Side-chain substitutions in a minibinder against HycA

The starting design is a 64-residue minibinder that lays its second strand and second helix against HycA, the formate hydrogenlyase regulatory protein of Shigella flexneri. All structures and changes in binding described here come from computation, not measurement.

Target sequence: MTIWEISEKADYIAQRHRRLQDQWHIYCNSLVQGITLSKARLHHAMSCAPDKELCFVLFEHFRIYVTLADGFNSHTIEYYVETKDGEDKQRIAQAQLSIDGMIDGKVNIRDREQVLEHYLEKIAGVYDSLYTAIENNVPVNLSQLVKGQSPAA

Starting design: PTLEEVIEEIVEAYRQGIYEIPLEIYSKKEKKIFPFRLIFFEETEEEDIREYIRRLDRFVQGNN

Predicted starting complex, target first:
Amino acid sequence: MTIWEISEKADYIAQRHRRLQDQWHIYCNSLVQGITLSKARLHHAMSCAPDKELCFVLFEHFRIYVTLADGFNSHTIEYYVETKDGEDKQRIAQAQLSIDGMIDGKVNIRDREQVLEHYLEKIAGVYDSLYTAIENNVPVNLSQLVKGQSPAA
Amino acid sequence: PTLEEVIEEIVEAYRQGIYEIPLEIYSKKEKKIFPFRLIFFEETEEEDIREYIRRLDRFVQGNN
């Protein structure tokens, strides 16, 4: 392998990495726009989060994290919730981000309404669990959402 | 600078074709800077830009 062949591969890798990161930033922007500009009352607030993550607070109590999974070329968006007992955040859903700017092959990251709808589908179980617990006058337990995701493969 | 002054600078940049703006929002509540990348598209309405930035500020401050 010549130095020029290595250089061409390095440039390709760098370009693809930059494109993926750009798609992630567009997604994050569209999601935040979708939430903030929605007429629906979703009871979200934003909180400080590590770089490359979004953190939303629901009802001043629950935290939802949205992150691009670890790994140089990861295309996986992960959705986490903090459980009531202060356990570490647990994954409740995931989605695939294409290099061409699509989520799960069907949602355009440039369309904030589609992105919001898709996000709400991924976290709907949180609202369902909270609603049911409150309606039945029992303590909230989000643990089943953590176990409700199919294993990879 | 005031929030409205920042908003008008961003709108002016958009008019000049600058659609990607790195922003740092200071949260008084958390006493931290929130880095965020604003991304607009060619067909974005200017009033949507203003409303988005105002709501984003409230969203970061926890005052929605």
């Amino acid at each position: 392998m010549t130095i020029w062949e290595i250089s061409e591969k390095a440039d390709y890798i760098a370009q693809r990495h930059r494109r993926l990161q750009d798609q992630w930033h567009i997604y994050c922007n569209s999601l935040v726009q979708g939430i903030t500009l929605s007429k629906a009352r979703l009871h979200h607030a934003m909180s400080c989060a590590p770089d490359k993550e979004l953190c939303f607070v629901l009802f001043e109590h629950f935290r939802i994290y949205v992150t691009l999974a670890d790994g140089f070329n990861s295309h996986t968006i992960e959705y986490y919730v903090e459980t009531k007992d202060g356990e570490d955040k647990q994954r409740i859903a995931q989605a695939q981000l294409s290099i061409d700017g699509m989520i799960d092959g069907k949602v355009n990251i440039r369309d904030r309404e589609q992105v919001l709808e898709h996000y709400l589908e991924k976290i709907a179980g949180v609202y369902d669990s909270l609603y049911t617990a409150i309606e039945n006058n029992v303590p909230v337990n989000l643990s089943q959402l953590v176990k409700g995701q199919s294993p990879a493969a | 600078p005031t929030l409205e002054e920042v908003i008008e600078e961003i709108v002016e940049a958009y008019r000049q074709g600058i659609y990607e703006i790195p922003l740092e929002i200071y949260s008084k509540k958390e006493k931290k800077i929130f880095p965020f990348r604003l991304i607009f598209f060619e067909e974005t309405e200017e009033e949507d830009i203003r409303e988005y930035i105002r709501r984003l500020d409230r969203f970061v401050q926890g005052n929605n």

Along the binder's second strand, Phe36, Arg37 and Ile39 meet the target helix bearing His25, Asn29 and Val32, and the backbone of Ile39 hydrogen bonds to target Asn29 and Gln33. Binder Glu30, Lys32 and Phe34 lie against the target loop at Ser47 and Cys48, while binder Phe41 rests on target Arg110. From the binder's second helix, Glu51, Tyr52 and Arg55 gather around target Leu37, and Phe59 sits between the target helix and the strand running from His44 to Met46. Each variant is made from, and compared with, the best design so far, called the working design. Substitutions always refer to the binder.

1. The F36N/I39V/F41Y variant is predicted to bind far less strongly than the starting design. It cannot be placed reliably on the target, so its contacts are unknown. Asparagine may suit target Val32 poorly, and valine may cover less of target His25 and Ile26 than isoleucine does, but no single substitution can be blamed.

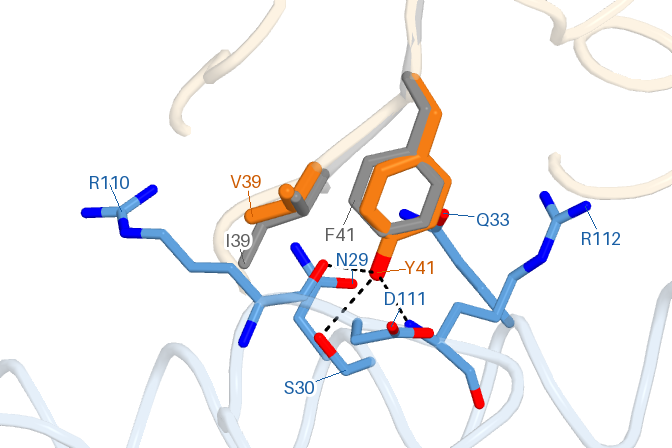
F41Y and I39V near target Asn29, Ser30, Gln33 and Arg110, with the old binder laid onto the new pose, old side chains gray, new ones orange and target residues blue. Throughout, dashed lines are the polar contacts of just the one model drawn; the text follows the consensus of the predictions, so the two can differ.

2. With F36S in place, the modelled binder appears to underperform the working design. The original phenyl ring lies against target Asn29 and Val32, whereas the variant has no dependable placement. Serine is probably too small and polar to cover this part of the helix.

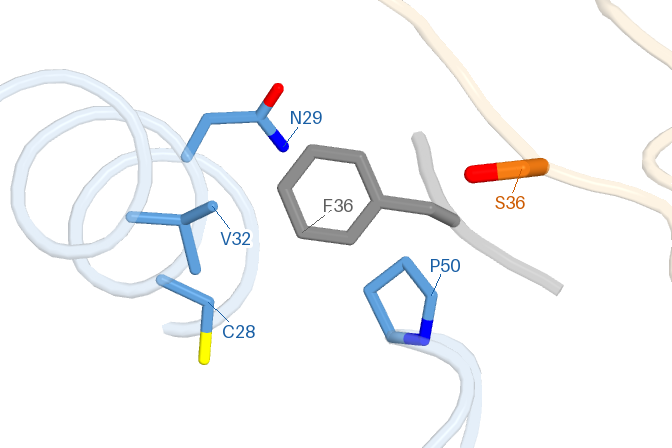
F36S beside target Cys28, Asn29, Val32 and Pro50.

3. F34E/F41Y can be regarded as a downgrade to predicted binding. Binder Phe34 originally covers target Ser47 and Cys48, and Phe41 meets target Arg110, but the new arrangement is uncertain. Burying a carboxylate against an uncharged loop could be costly, although the two substitutions are not separated here.

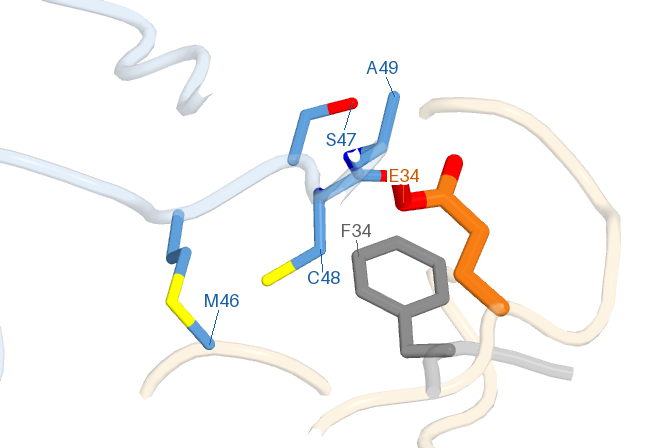
F34E beside target Met46, Ser47, Cys48 and Ala49.

4. With F36L/F41Q/Y52V, the computed affinity for the target falls. Three aromatic side chains go at once, including binder Tyr52, which hydrogen bonds to target Asn29 and spans Val32, Gln33 and Leu37. No trustworthy complex emerges, but valine has neither the reach nor the hydroxyl of tyrosine, and lost aromatic surface is a plausible cause.

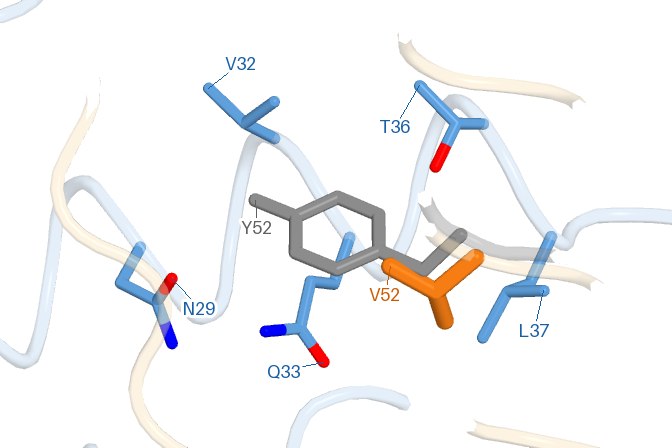
Y52V among target Asn29, Val32, Gln33, Thr36 and Leu37.

5. It would seem that F41Y/D48E leaves predicted affinity slightly higher. Binder Tyr41 rests on target Arg110, as phenylalanine does. Binder Asp48 only grazes target Arg112, whereas Glu48, longer by one methylene, forms a salt bridge with it. That reach may explain the gain, though neither substitution is tested alone. Elsewhere, binder Phe36 picks up target Met46, and binder Glu30 loses its hydrogen bonds to the target loop. Both substitutions enter the working design.

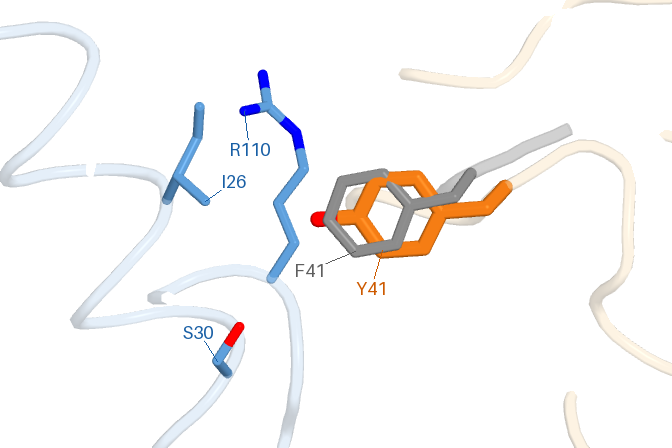
F41Y beside target Ile26, Ser30 and Arg110.

6. The Y41D/R55L variant is expected to bind much less strongly. It removes the ring lying on target Arg110 together with binder Arg55, which contacts target Thr36 and Leu37 and hydrogen bonds to the backbone of Thr36 and Ser38. A leucine side chain cannot donate such bonds, and an acid offered to the target's arginines evidently does not rescue the pair. With the binding mode unresolved, either loss could dominate.

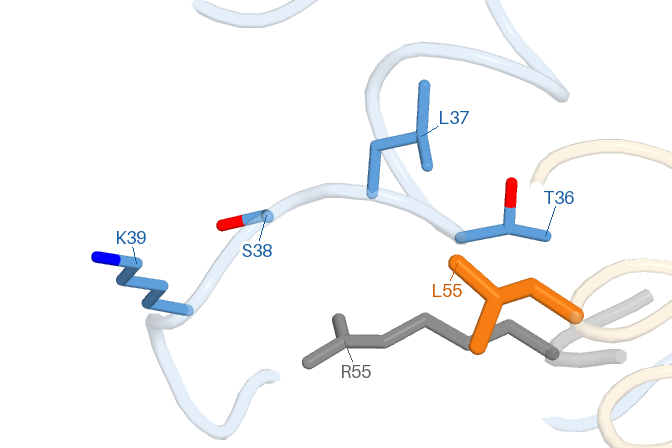
R55L beside target Thr36, Leu37, Ser38 and Lys39.

7. With F59M in place, the binder appears to outbind the working design in the prediction. Binder Met59 keeps the contacts with target His44, Ala45 and Met46, including the main-chain hydrogen bond to Met46, but gives up those the ring makes with target Ile35, Thr36 and Phe56. A slimmer, flexible side chain may settle against the strand more easily, even though it touches less of the target. F59M is carried forward.

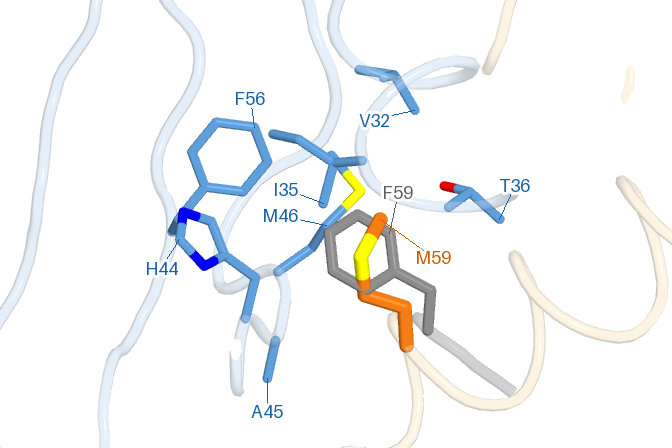
F59M among target Ile35, Thr36, His44, Ala45, Met46 and Phe56.

8. I53V is best read as neutral for predicted binding. Neither side chain at this position in the second helix keeps a lasting contact with the target, which may be why trimming a methyl group matters little. Binder Tyr52 loses touch with target Val32 at no evident cost, and the substitution is not retained.

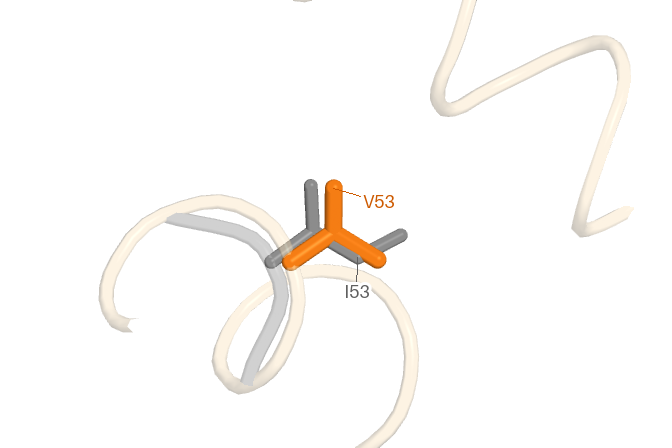
I53V, with no target residue near enough to be drawn.

9. With K29N, the modelled affinity stays about where it was. Binder Lys29, in a loop, only brushes target Glu60, and asparagine makes no persistent contact. The opposite charges seem too loosely paired to contribute much. The working design keeps its lysine.

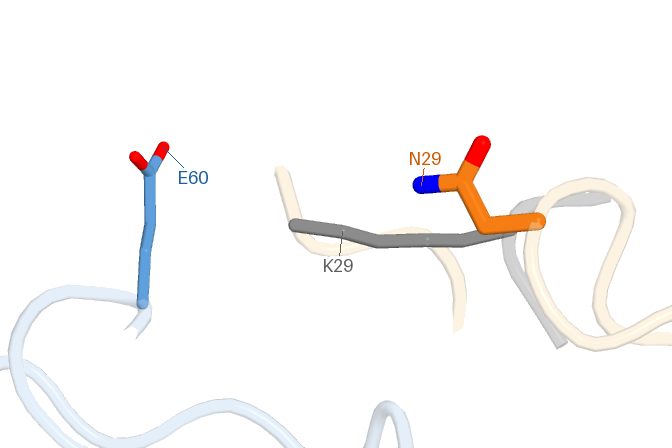
K29N near target Glu60.

10. It would seem that S27K leaves computed affinity lower. Binder Ser27, on the first strand, has no regular partner on the target, while lysine just reaches target Met46 and Ser47. Binder Glu30 and Phe34 both lose their contact with target Ser47, suggesting that the longer side chain disturbs its neighbours at this loop.

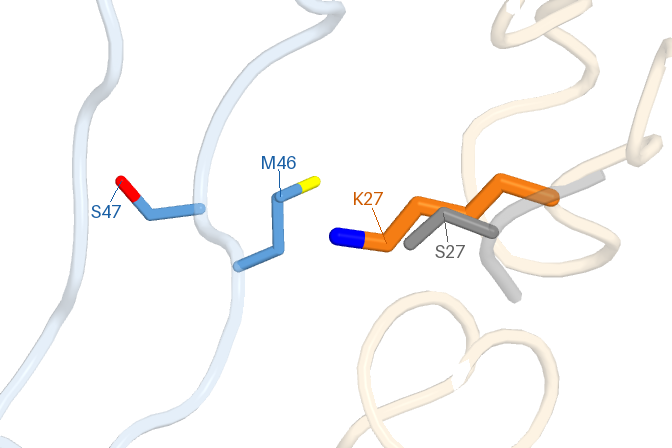
S27K beside target Met46 and Ser47.

11. The A13K/Q16K/S27K variant is predicted to bind about as strongly as the working design. Positions 13 and 16, on the binder's first helix, stay out of the interface, while Lys27 now hydrogen bonds to the backbone of target Met46. This bond may offset the penalty of S27K alone, but the contacts do not show how the other lysines would bring that about. None of the three is kept.

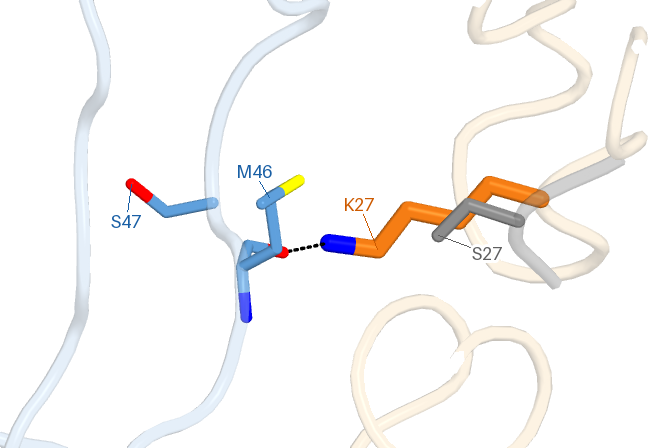
S27K in the triple variant, with target Met46 and Ser47.

12. With E51M in place, the modelled binder appears to match the working design. Binder Glu51, on the second helix, only skims target Leu37, whereas methionine lies against it. The nonpolar pairing is chemically reasonable, but it brings no clear benefit and is not adopted.

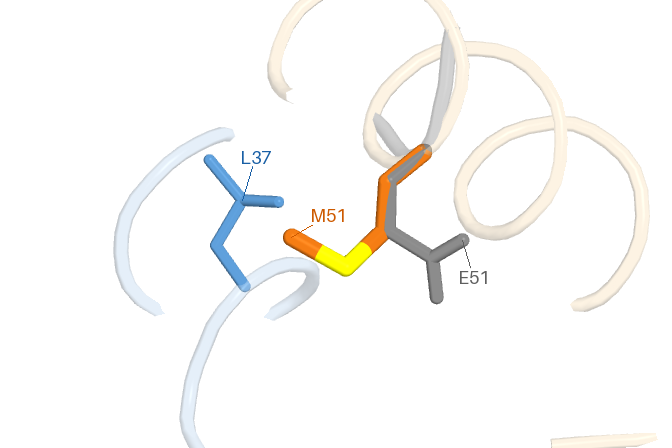
E51M beside target Leu37.

13. K31G/K32E/Y41F amounts to a downgrade in predicted binding. On the binder's second strand, position 31 remains out of contact and position 32 remains marginal near target Cys48. Binder Phe41 still meets target Arg110, but binder Arg37 loses its hydrogen bond and packing with target His25, and binder Lys29 approaches the like charge of target Lys84. Glycine may loosen the strand, although the charge reversal or the missing hydroxyl could also contribute.

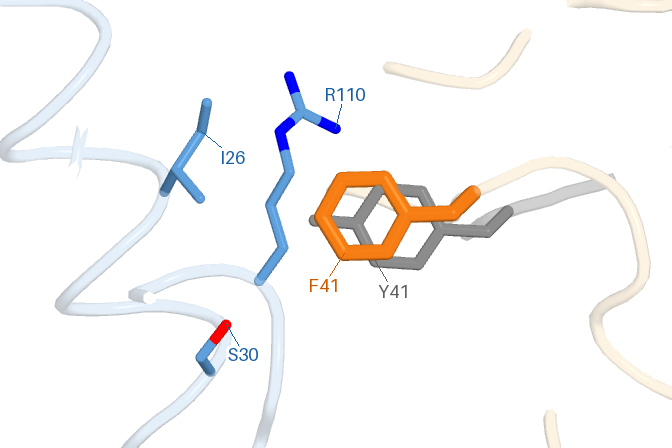
Y41F beside target Ile26, Ser30 and Arg110.

14. With A13K, the computed affinity is essentially unchanged. Neither alanine nor lysine engages the target from this site on the first helix. Shifts elsewhere, including binder Tyr41 leaving target Arg110 and binder Asn64 meeting target His43, have no apparent net effect, and the working design stands.

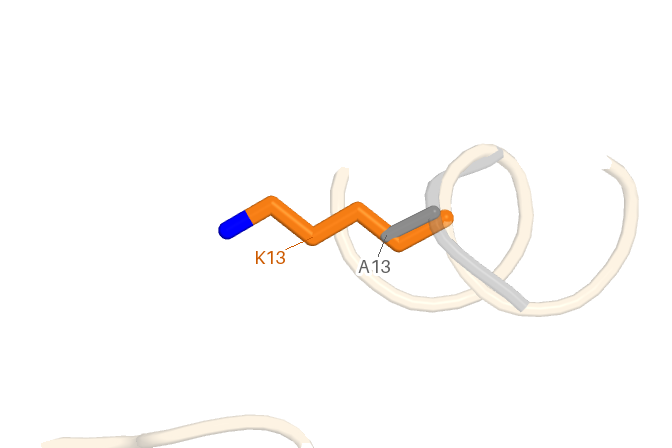
A13K, with no target residue within drawing distance.

15. It would seem that Y14K/T44Q/M59L leaves predicted affinity higher. Binder position 14 is outside the interface before and after. In the binder loop, Thr44 has no stable partner, whereas the longer Gln44 hydrogen bonds to target Gln33 and leans on Arg112. Nearby, binder Tyr41 gains a hydrogen bond to target Asn29. Binder Leu59 gives up target His44 but retains Ala45 and Met46, along with the main-chain bond, and binder Glu30 regains its bonds to target Ser47 and Cys48. The added polar contacts are a plausible source of the gain, though credit cannot be divided. All three substitutions join the working design.

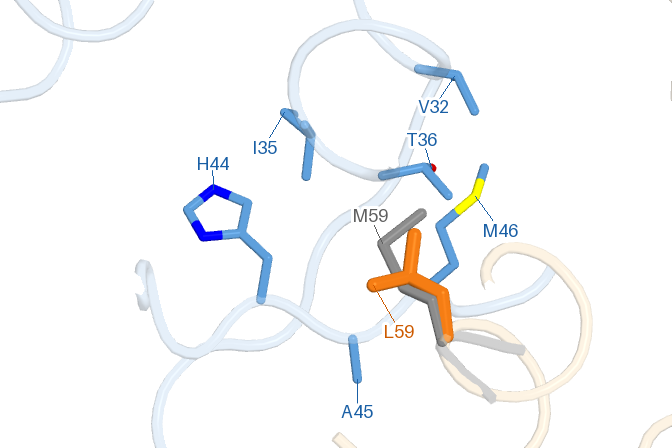
M59L among target Val32, Ile35, Thr36, His44, Ala45 and Met46.

16. The L59F variant is expected to bind far less strongly. The restored ring touches target Thr36 and Met46, but leucine's contact with target Ala45 and its main-chain bond to Met46 disappear. Binder Glu30 also loses its bond to the backbone of target Cys48. Phenylalanine does make the Met46 bond in the starting design, so the inference is that its bulk hinders close pairing without always preventing it.

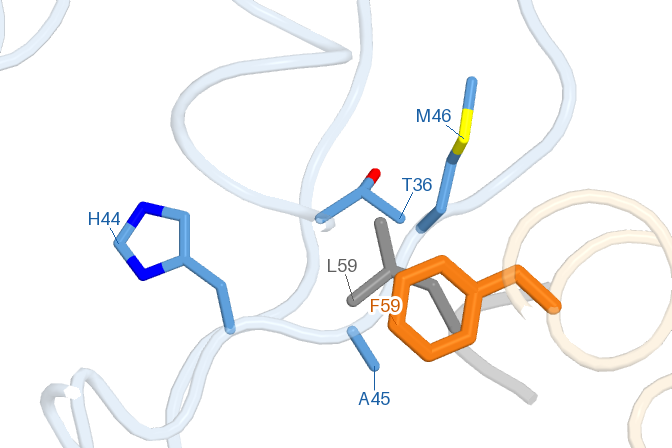
L59F beside target Thr36, His44, Ala45 and Met46.

17. With Y41L/L59F/N64L in place, the binder appears to fall short of the working design in predicted affinity. Binder Leu41 touches target Arg110 but cannot replace the tyrosine's hydrogen bonds to target Asn29 and Ser30. Binder Phe59 spreads as far as target Ile35 and Phe56, yet again lacks the main-chain bond to Met46. At the binder's C-terminus, Leu64 trades a hydrogen bond to the backbone of target His44 for contact with Thr36. Nonpolar contact seems a poor exchange for these bonds, although the contacts do not explain why the loss is milder than with L59F alone.

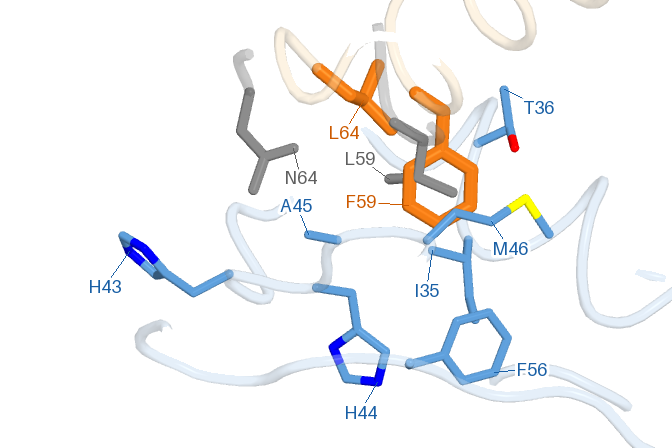
L59F and N64L near target Ile35, Thr36, His44, Met46 and Phe56.

The best design is variant 15, which differs from the start by Y14K/F41Y/T44Q/D48E/F59L and is predicted to bind far more strongly, with a confidently modelled interface.

Final design: PTLEEVIEEIVEAKRQGIYEIPLEIYSKKEKKIFPFRLIFYEEQEEEEIREYIRRLDRLVQGNN

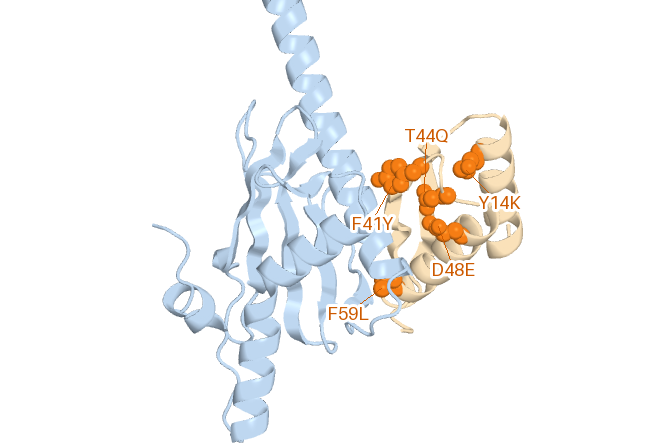
The final complex, with the target pale blue, the binder pale orange and the side chains that differ from the start as orange spheres.

The predictions favor a binder that covers the target helix from His25 to Leu37 and pairs with the backbone of target Met46. The clearest preference is at binder position 59, where methionine and leucine each outperform phenylalanine in a direct comparison, so a nonaromatic hydrophobic side chain appears to suit the site. Binder position 36 prefers phenylalanine to serine. Binder Phe34, Ile39 and Tyr52 supply further broad packing, and Arg55 donates a hydrogen bond to the target backbone, although the case for keeping these rests on combined substitutions.

Around target Asn29, Ser30, Gln33 and Arg112, the predictions favor polar side chains with enough reach, namely binder Tyr41, Gln44 and Glu48, each introduced alongside other changes. Binder Glu30, Arg37 and Asn64 add hydrogen bonds at the margins, and Glu43 forms another salt bridge with target Arg112. The less favored designs strip aromatic surface from the second strand, restore a ring at position 59, place lysine at position 27 on its own, or swap hydrogen-bonding residues for leucine. Single substitutions at binder positions 13, 29, 51 and 53 make little predicted difference.